Antibody substitutions at the surface of a UPF0033 domain-containing protein

The target was a UPF0033 domain-containing protein: MSPIEISCIGETCITEHIVKFRNAYNKAKPGEIFILVGDNELGKKEILKAAEFMGIEIVEIKDSNNQWTIKFRKG

The starting antibody Fv, numbered sequentially along each chain (H: heavy, L: light; target residues unprefixed), was: VH: EVQLQQSGAELVRAGSSVKMSCKASGYTFTDHEMNWVKQRPGQGLEWIGYIDPRSGGAKYNEKFKGKTTLTVDKSSSTAYMQLRSLTSEDSAVYFCARELVYYYFLYFDYWGQGTTLTVSS VL: DIQMTQTTSSLSASLGDRVTISCRASQDIYNYLNWYQQKPDGTVSLLIYYTSKLYSGVPSRFSGSGSGTDYSLTISNLEQEDIATYFCQQAQDFPVTFGGGTKLEIK

Predicted starting complex, target first:
């Protein structure tokens, strides 16, 4: 099964990053992987801060070609 | 103390444009999106859109695309909303409201006093 | 778009009463529900965010509850200053949307 993947590419507003993160989390079932991809560093920081506050496991962070990919596990 | 001071009431002719302002103080202007909300007399609240003062990027409710333009002036900590091609349906009180994203919570924690727009034919 | 409905458009109550204002969403909003108060002079302020969290400085006689599509605001020990219109707002998704408001009067 391909994990849920949500794109924040081209998104400049932090609010949209958080809303997309919450929506990906809500769509994932317990134990499932979900992935966010983006190109805004402030958006990345706010997503990671939100994930830490929620206690969500961060499986992997990749940074390449001015883009980031964050893989989460819904516990 | 956070304050949002909006420009004064406007009386304008149908078909014209208006630009109203929202001056922020008491916080770092570029740290928070600024939202705009419409309230027609005796009616509820309608979200128009927000602007990110850091980038100048805006997001609009589809109902208000083409009607509105949101801008900011970082040097004066002021957000602006322009309404064009005014009709009587645009007569309303317009609020600016500061957005706070607290971890993953999103809410409007401070509101301006509102600007009353009256459109005459 | 997520539609928010406040079925009761106005209500009257006595000082000291406990009142409950209802708000319903057209789909699950995952507790991303805020409450705002608009005083008669037009001033709007935040009361509650994320269904039940009291915003700083808001009196503890205000409380919120709900889940899924059904939410409520409760005001206990009603005071004169609580004369206002109360709006719910979903912040689950854009466009954020508001209920039609419930106007509270003290008899």
């Amino acid at each position: 099964m391909s994990p849920i993947e949500i794109s924040c590419i081209g998104e400049t507003c932090i609010t949209e990053h958080i809303v997309k993160f919450r929506n990906a989390y809500n769509k994932a079932k317990p134990g499932e992987i979900f992935i966010l991809v983006g190109d805004n560093e402030l958006g990345k920081k706010e997503i990671l801060k939100a994930a830490e506050f929620m206690g969500i496991e961060i499986v992997e962070i990749k940074d390449s070609n001015n883009q980031w990919t964050i893989k989460f596990r819904k516990g | 103390e956070v304050q949002l001071q909006q420009s004064g009431a406007e009386l304008v002719r149908a078909g014209s444009s208006v630009k109203m302002s929202c001056k922020a103080s008491g916080y770092t202007f570029t740290d928070h999106e600024m939202n705009w909300v419409k309230q027609r007399p005796g009616q509820g609240l309608e979200w128009i859109g927000y602007i990110d003062p850091r980038s100048g990027g805006a997001k609009y409710n589809e109902k208000f695309k083409g009607k509105t333009t949101l801008t900011v002036d970082k040097s004066s900590s002021t957000a602006y909303m322009q309404l064009r091609s005014l009709t009587s349906e645009d007569s309303a009180v317009y609020f600016c409201a500061r957005e706070l994203v607290y971890y993953y919570f999103l809410y409007f924690d401070y509101w301006g006093q509102g600007t009353t727009l009256t459109v005459s034919s | 778009d997520i539609q928010m409905t406040q079925t009761t458009s106005s209500l009257s109550a006595s000082l000291g009463d406990r009142v409950t204002i209802s708000c319903r969403a057209s789909q699950d909003i995952y507790n991303y529900l805020n409450w705002y108060q608009q005083k008669p002079d037009g001033t709007v302020s935040l009361l509650i965010y994320y269904t039940s969290k009291l915003y700083s400085g808001v009196p503890s006689r205000f409380s919120g509850s709900g889940s899924g599509t059904d939410y409520s605001l409760t005001i206990s020990n009603l005071e004169q200053e609580d004369i206002a219109t109360y709006f719910c707002q979903q912040a689950q998704d854009f466009p954020v949307t508001f209920g039609g408001g419930t106007k509270l009067e003290i008899k």

All structures and outcomes were computed predictions, with none measured experimentally.

Design 1. H:Glu99Leu + L:Tyr32Trp replaced a CDR-H3 glutamate hydrogen-bonded to target Thr15 and a CDR-L1 tyrosine lying against target Arg22. The predicted binding call was a loss relative to the start. The leucine touched Thr15 without the hydrogen bond, and the tryptophan still met Arg22. H:Tyr50 lost Thr15 and H:Val101 lost Ile18, suggesting that one or both new shapes disturbed the surrounding fit.

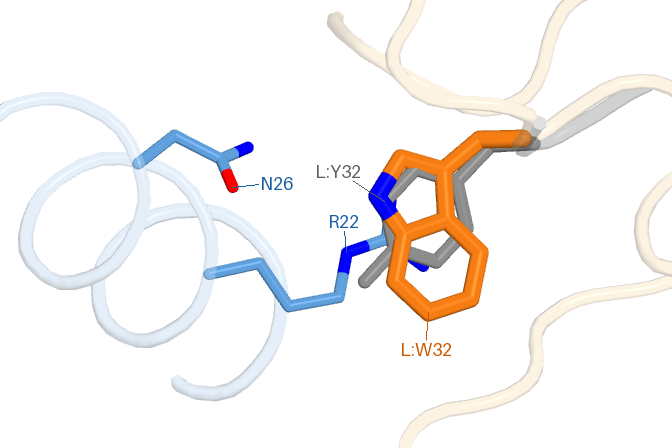
L:Tyr32Trp beside Arg22 and Asn26, with the old side chain gray, the new one orange and target residues blue. Throughout, dashed lines are the polar contacts of just the one model drawn; the text counts only contacts that most of the models share.

Design 2. H:Glu33Tyr + H:Tyr104Arg changed a CDR-H1 hydrogen-bond partner of Thr15 and a CDR-H3 tyrosine that contacted Arg22, Phe53 and Met54, its backbone bonding to Arg22. In their presence, predicted binding appeared greatly diminished. No reliable pose emerged. Losing the Thr15 bond or bringing a positive charge near Arg22 could have been responsible.

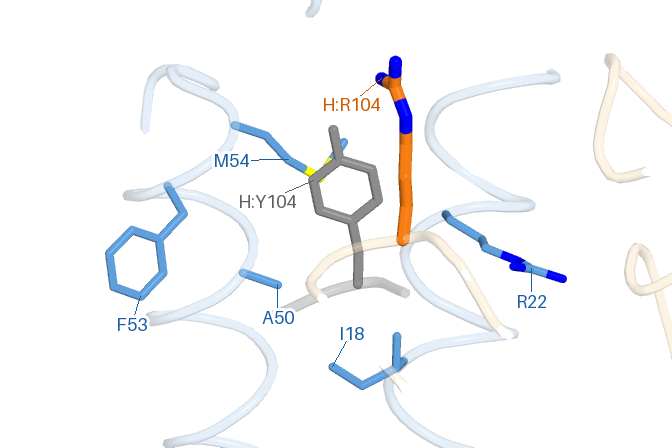
H:Tyr104Arg with target Ile18, Arg22, Phe53 and Met54.

Design 3. H:Val101Ile + L:Tyr32Trp enlarged a CDR-H3 valine touching Thr15 and Ile18, along with the ring beside Arg22. The pair was predicted to disfavor binding. Both kept their contacts, the isoleucine adding Ile14, but H:Tyr103 lost Lys49 and H:Lys59 switched its salt bridge from Glu16 to Glu11. The tryptophan, shared with design 1, was a plausible but unisolated cause.

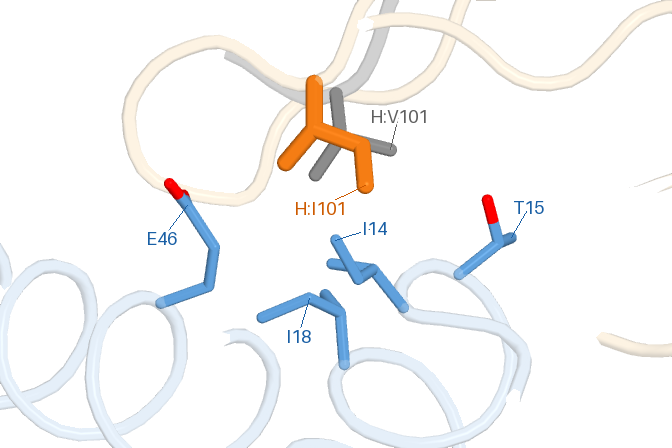
H:Val101Ile with target Ile14, Thr15, Ile18 and Glu46.

Design 4. H:Tyr103Gly removed a CDR-H3 ring resting on the helical residues Lys49 and Phe53. Binding was expected to decrease relative to the start, still the best design so far. Glycine only grazed Thr15 and Arg22, and H:Val101 lost its packing against Thr15 and Ile18. The ring probably both covered nonpolar surface and steadied the loop.

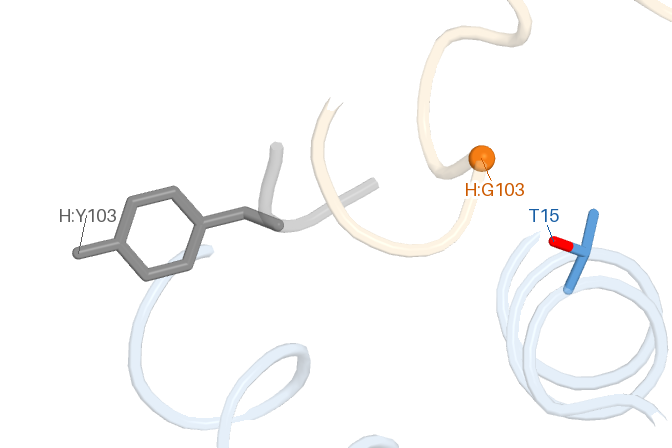
H:Tyr103Gly near target Thr15, with the old binder laid onto the new pose.

Design 5. L:Tyr30Trp + L:Tyr32Arg exchanged the CDR-L1 tyrosines that met Asn26 and Arg22, respectively. The computed binding call was a large loss. The antibody could not be placed with confidence, so repulsion between the new arginine and Arg22 remained only a chemical conjecture.

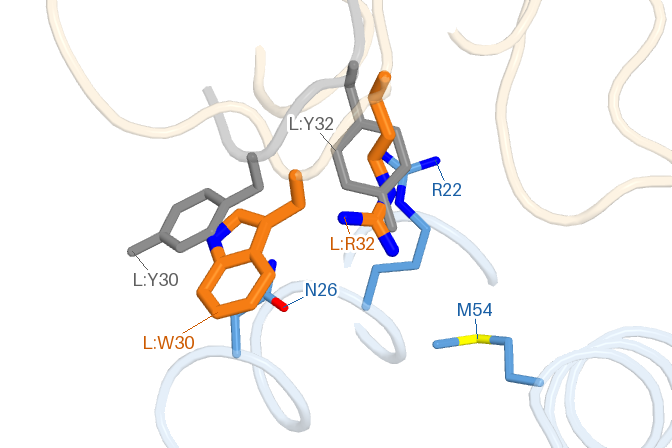
L:Tyr30Trp + L:Tyr32Arg with target Arg22, Asn26 and Met54.

Design 6. H:Glu99Met + H:Tyr102Asp altered the glutamate bonded to Thr15 and a CDR-H3 tyrosine with no persistent target contact. With these present, predicted binding appeared enhanced, and both were carried forward. Methionine lay against Thr15 without a hydrogen bond, while the aspartate found no steady partner. A flexible, neutral side chain may have spared the cost of burying a charge, but the contacts did not reveal which substitution helped.

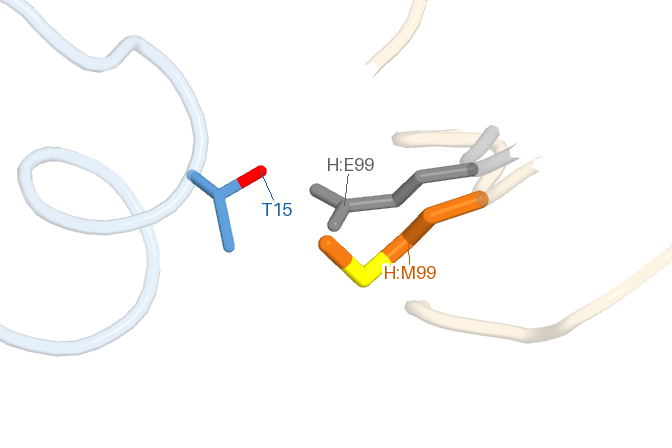
H:Glu99Met beside target Thr15.

Design 7. H:Asp52Asn + L:Tyr32Asn replaced a CDR-H2 aspartate skimming the target loop at Thr12 and Cys13, and the tyrosine against Arg22. In the prediction, they disfavored binding relative to design 6. H:Asn52 bonded to the Thr12 backbone and touched Ile14, while L:Asn32 hydrogen-bonded to Arg22. These bonds apparently did not repay the loss of ring packing, of H:Arg54's contact with Leu42 and of H:Lys59's salt bridge to Glu16.

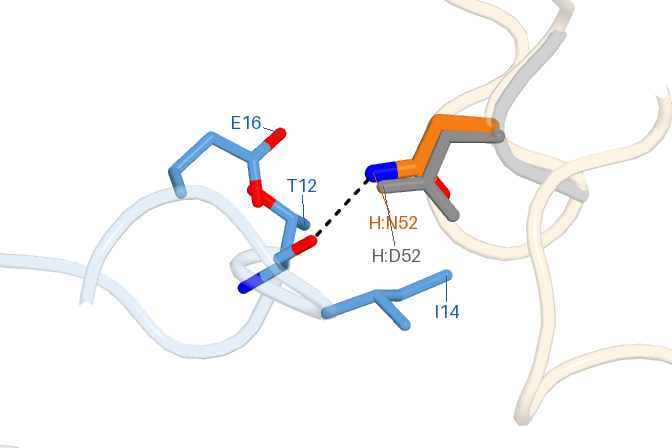
H:Asp52Asn near target Thr12, Ile14 and Glu16, with the old binder laid onto the new pose.

Design 8. H:Tyr104His put a smaller ring at the position touching Arg22, Phe53 and Met54. Binding was expected to increase over design 6, and the substitution was kept. Histidine preserved those contacts and the backbone bond to Arg22, while H:Lys59 lost its packing against Glu16. The compact ring may have fitted more easily between charged and nonpolar neighbors, although the contacts alone did not explain the gain.

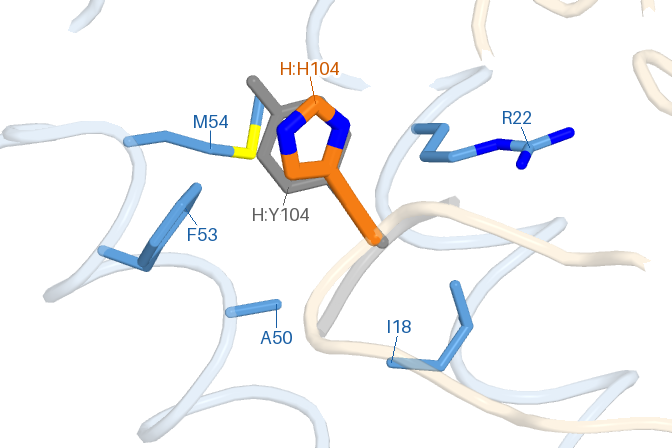
H:Tyr104His with target Ile18, Arg22, Phe53 and Met54.

Design 9. H:Tyr103His + L:Gln92Asn shrank the ring on Lys49 and Phe53 and shortened a CDR-L3 residue bonded to Asn23 and, through its backbone, to Arg22. The predicted call was no change from design 8, which remained the best design so far. Histidine retained only Phe53, and asparagine only the backbone bond. New contacts elsewhere, including a hydrogen bond from H:Tyr50 to Glu16, may have compensated.

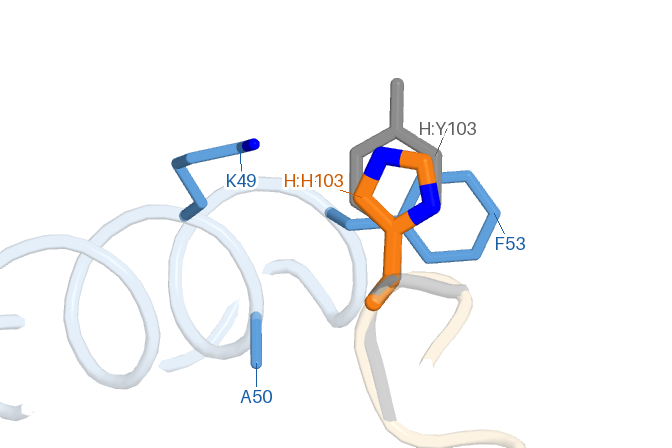
H:Tyr103His with target Lys49, Ala50 and Phe53.

Design 10. H:Glu33Gln + H:Val101Pro changed the glutamate bonded to Thr15's side chain and backbone, and a valine now loosely adjoining Thr15, Ile18 and Glu46. In their presence, modelled binding appeared sharply diminished. Glutamine still bonded to Thr15 but not to its backbone, proline merely brushed Glu46, and H:Tyr103 left Lys49 and Phe53. Weaker anchoring, a loop reshaped by proline, or both could have accounted for this.

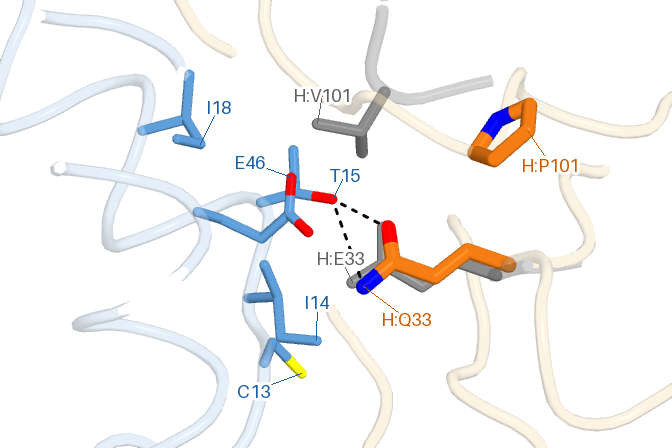
H:Glu33Gln + H:Val101Pro with target Ile14, Thr15, Ile18 and Glu46.

Design 11. H:Tyr103Gly removed the ring on Lys49 and Phe53, this time from design 8. The substitution was predicted to disfavor binding. Glycine made only glancing contact with Ile18, Ala50 and Phe53. No other contacts were lost, which strengthened the inference that the side chain's own packing mattered.

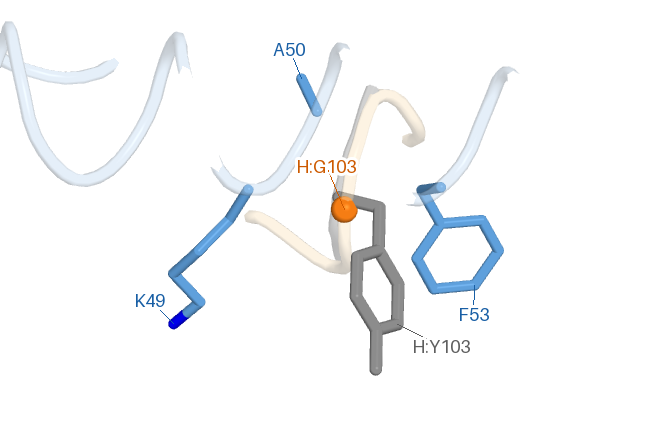
H:Tyr103Gly with target Lys49, Ala50 and Phe53.

Design 12. H:Tyr103Asn + L:Tyr32His replaced the tyrosine on Lys49 and Phe53 and the one against Arg22. Binding was expected to fall far below that of the best design so far. Asparagine kept Phe53 but lost Lys49, whereas histidine both touched and hydrogen-bonded to Arg22. Smaller, more polar side chains may have covered these surfaces poorly, but the modest contact changes left the size of the drop unexplained.

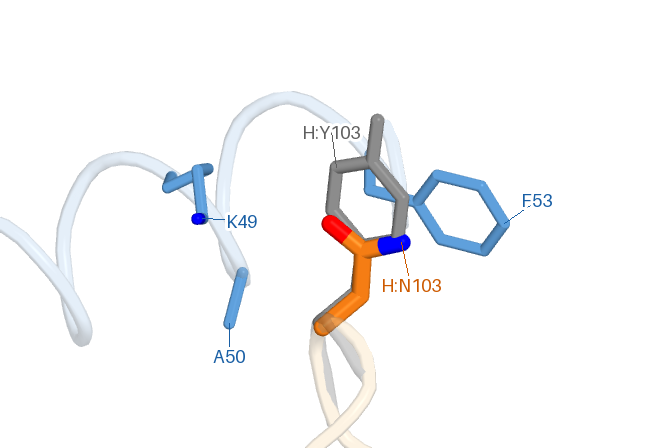
H:Tyr103Asn with target Lys49, Ala50 and Phe53.

Design 13. L:Ala91Leu + L:Phe94Tyr altered CDR-L3, where the alanine's backbone bonded to Arg22 and the phenylalanine rested on Thr15 and Val19. The computed call was a gain over design 8, and both were carried forward. Leucine kept the backbone bond. Tyrosine hydrogen-bonded to Thr15 and lay against Glu16 and Val19, while H:Tyr50 and H:Lys59 gained contact with Glu16. The added hydroxyl plausibly suited this polar stretch of helix, though its effect was not separated from the leucine's.

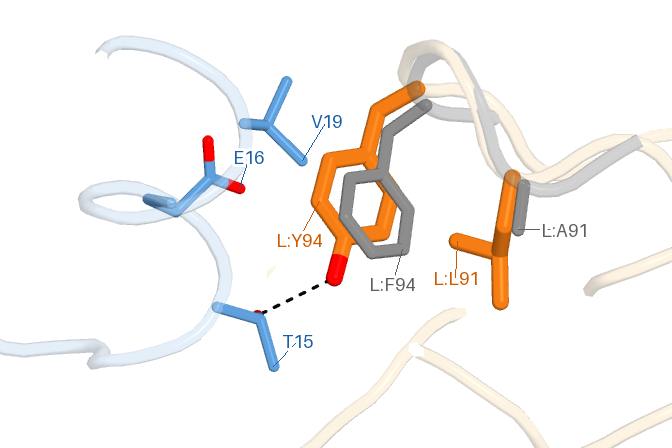
L:Ala91Leu + L:Phe94Tyr with target Thr15, Glu16 and Val19.

Design 14. H:Glu33Arg + L:Tyr32Lys placed positive charges at the positions holding Thr15 and Arg22. With both present, predicted binding appeared much weaker than for design 13. No dependable pose was found. Arginine could not have accepted hydrogen bonds as glutamate did, and lysine may have repelled Arg22.

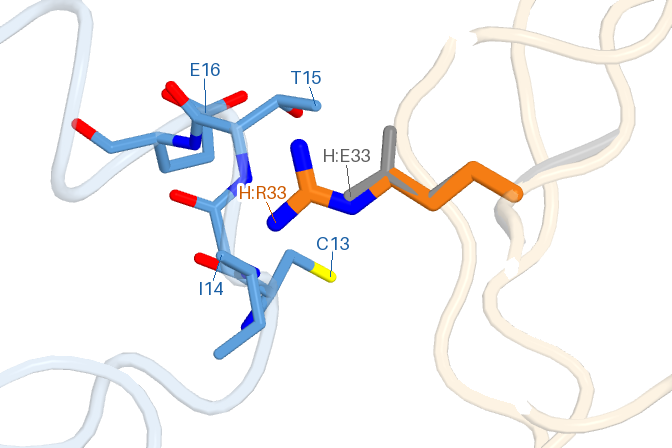
H:Glu33Arg near target Cys13, Ile14, Thr15 and Glu16, with the variant laid onto the earlier design's pose.

Design 15. H:Asp52Val + L:Gln92Ser replaced the aspartate skimming Thr12 and Cys13 and the glutamine bonded to Arg22 and Asn23. The pair had a neutral influence on predicted binding and was not kept. Both new residues made only faint contact. H:Tyr50 moved from Cys13 and Glu16 to Thr12, and H:Ser55 reached Glu11, suggesting that contacts with the target loop could offset those lost.

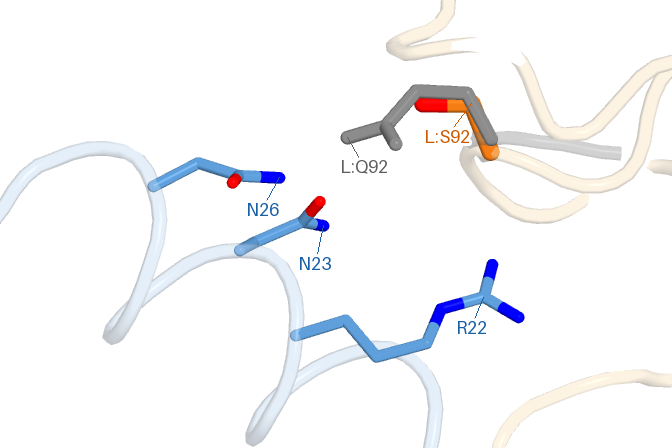
L:Gln92Ser with target Arg22, Asn23 and Asn26.

Design 16. H:Tyr50Lys + H:Tyr103Met exchanged a CDR-H2 tyrosine touching Cys13 and bonded to Glu16, and the ring on Lys49 and Phe53. Binding was expected to stay level with design 13, which remained the best design so far. Lysine bonded to Thr15 and formed a salt bridge with Glu16, while H:Lys59 turned from Glu16 to Glu11. Methionine kept both Lys49 and Phe53, suggesting that nonpolar bulk could serve there without a ring.

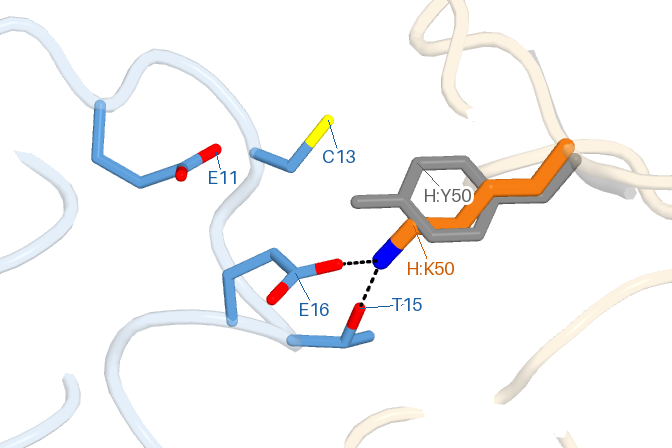
H:Tyr50Lys with target Glu11, Cys13, Thr15 and Glu16.

Design 17. H:His104Thr + L:Tyr94Lys replaced the histidine against Arg22, Phe53 and Met54 and the tyrosine engaging Thr15, Glu16 and Val19. The predicted binding call was a loss. Threonine kept the backbone bond to Arg22 but traded Phe53 for Ala50. Lysine gave up Thr15 and Val19 and took over the Glu16 salt bridge from H:Lys59, which shifted to Glu11. The new charge pairing probably could not make up for the missing rings.

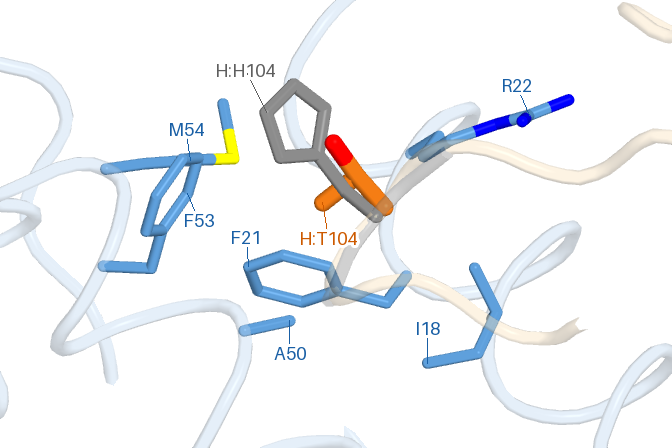
H:His104Thr with target Arg22, Ala50, Phe53 and Met54.

Design 18. H:Glu33Trp + L:Asp93Leu changed the glutamate bonded to Thr15 and a CDR-L3 aspartate at the fringe of Val19 and Asn23. In their presence, computed binding appeared diminished. Tryptophan lay against Ile14 and Thr15, and leucine against Asn23, but H:Leu106 lost Ile18. The added packing, even with a new bond from H:Tyr50 to Thr15, seemed a poor exchange for the glutamate's hydrogen bonds.

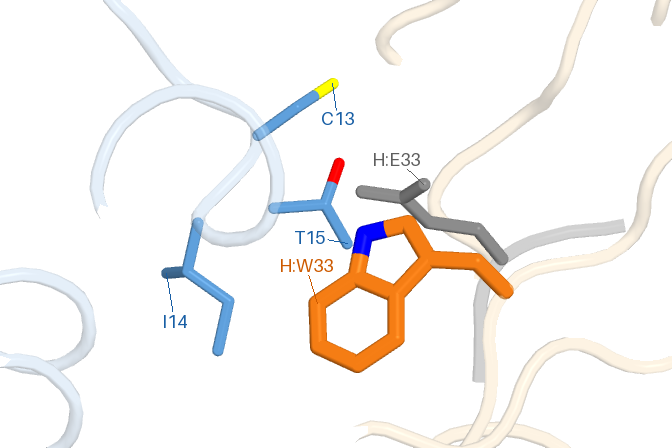
H:Glu33Trp with target Cys13, Ile14 and Thr15.

The best design overall was design 13, carrying H:Glu99Met + H:Tyr102Asp + H:Tyr104His + L:Ala91Leu + L:Phe94Tyr. It was predicted to bind far better than the start, with a confidently modelled interface.

Its sequence was: VH: EVQLQQSGAELVRAGSSVKMSCKASGYTFTDHEMNWVKQRPGQGLEWIGYIDPRSGGAKYNEKFKGKTTLTVDKSSSTAYMQLRSLTSEDSAVYFCARMLVDYHFLYFDYWGQGTTLTVSS VL: DIQMTQTTSSLSASLGDRVTISCRASQDIYNYLNWYQQKPDGTVSLLIYYTSKLYSGVPSRFSGSGSGTDYSLTISNLEQEDIATYFCQQLQDYPVTFGGGTKLEIK

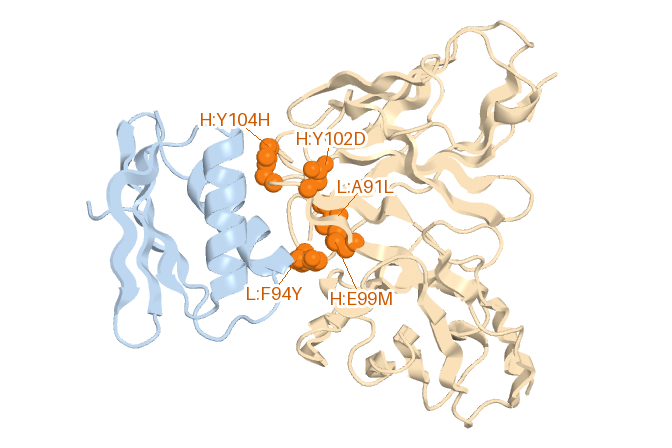
The whole final complex, with the target pale blue, the binder pale orange and side chains differing from the start as orange spheres.

Around target Thr15 and Glu16, the predictions favored hydrogen-bonding groups set among nonpolar side chains. H:Glu33 held Thr15's side chain and backbone, L:Tyr94 added a hydrogen bond while covering Val19, and H:Met99, H:Val101 and H:Leu106 packed against the helix at Ile14, Thr15 and Ile18. Glu16 was met by a donor, H:Tyr50, and a positive charge, H:Lys59.

At Arg22, they favored tyrosine at L:32 together with backbone hydrogen bonds from H:104, L:91 and L:92. Along Lys49, Phe53 and Met54, they favored a sizeable side chain at H:103, supported by H:Phe105, and histidine at H:104, the only gain traced to a single substitution. H:50, H:52 and L:92 tolerated change in some pairings, as did H:103 when given histidine or methionine.

The predictions argued against glycine at H:103 and against every design that replaced H:Glu33 or L:Tyr32, although neither was changed alone. Designs with proline at H:101 or a new positive charge beside Arg22 fared especially poorly, and an added hydrogen bond or salt bridge did not by itself ensure better predicted binding.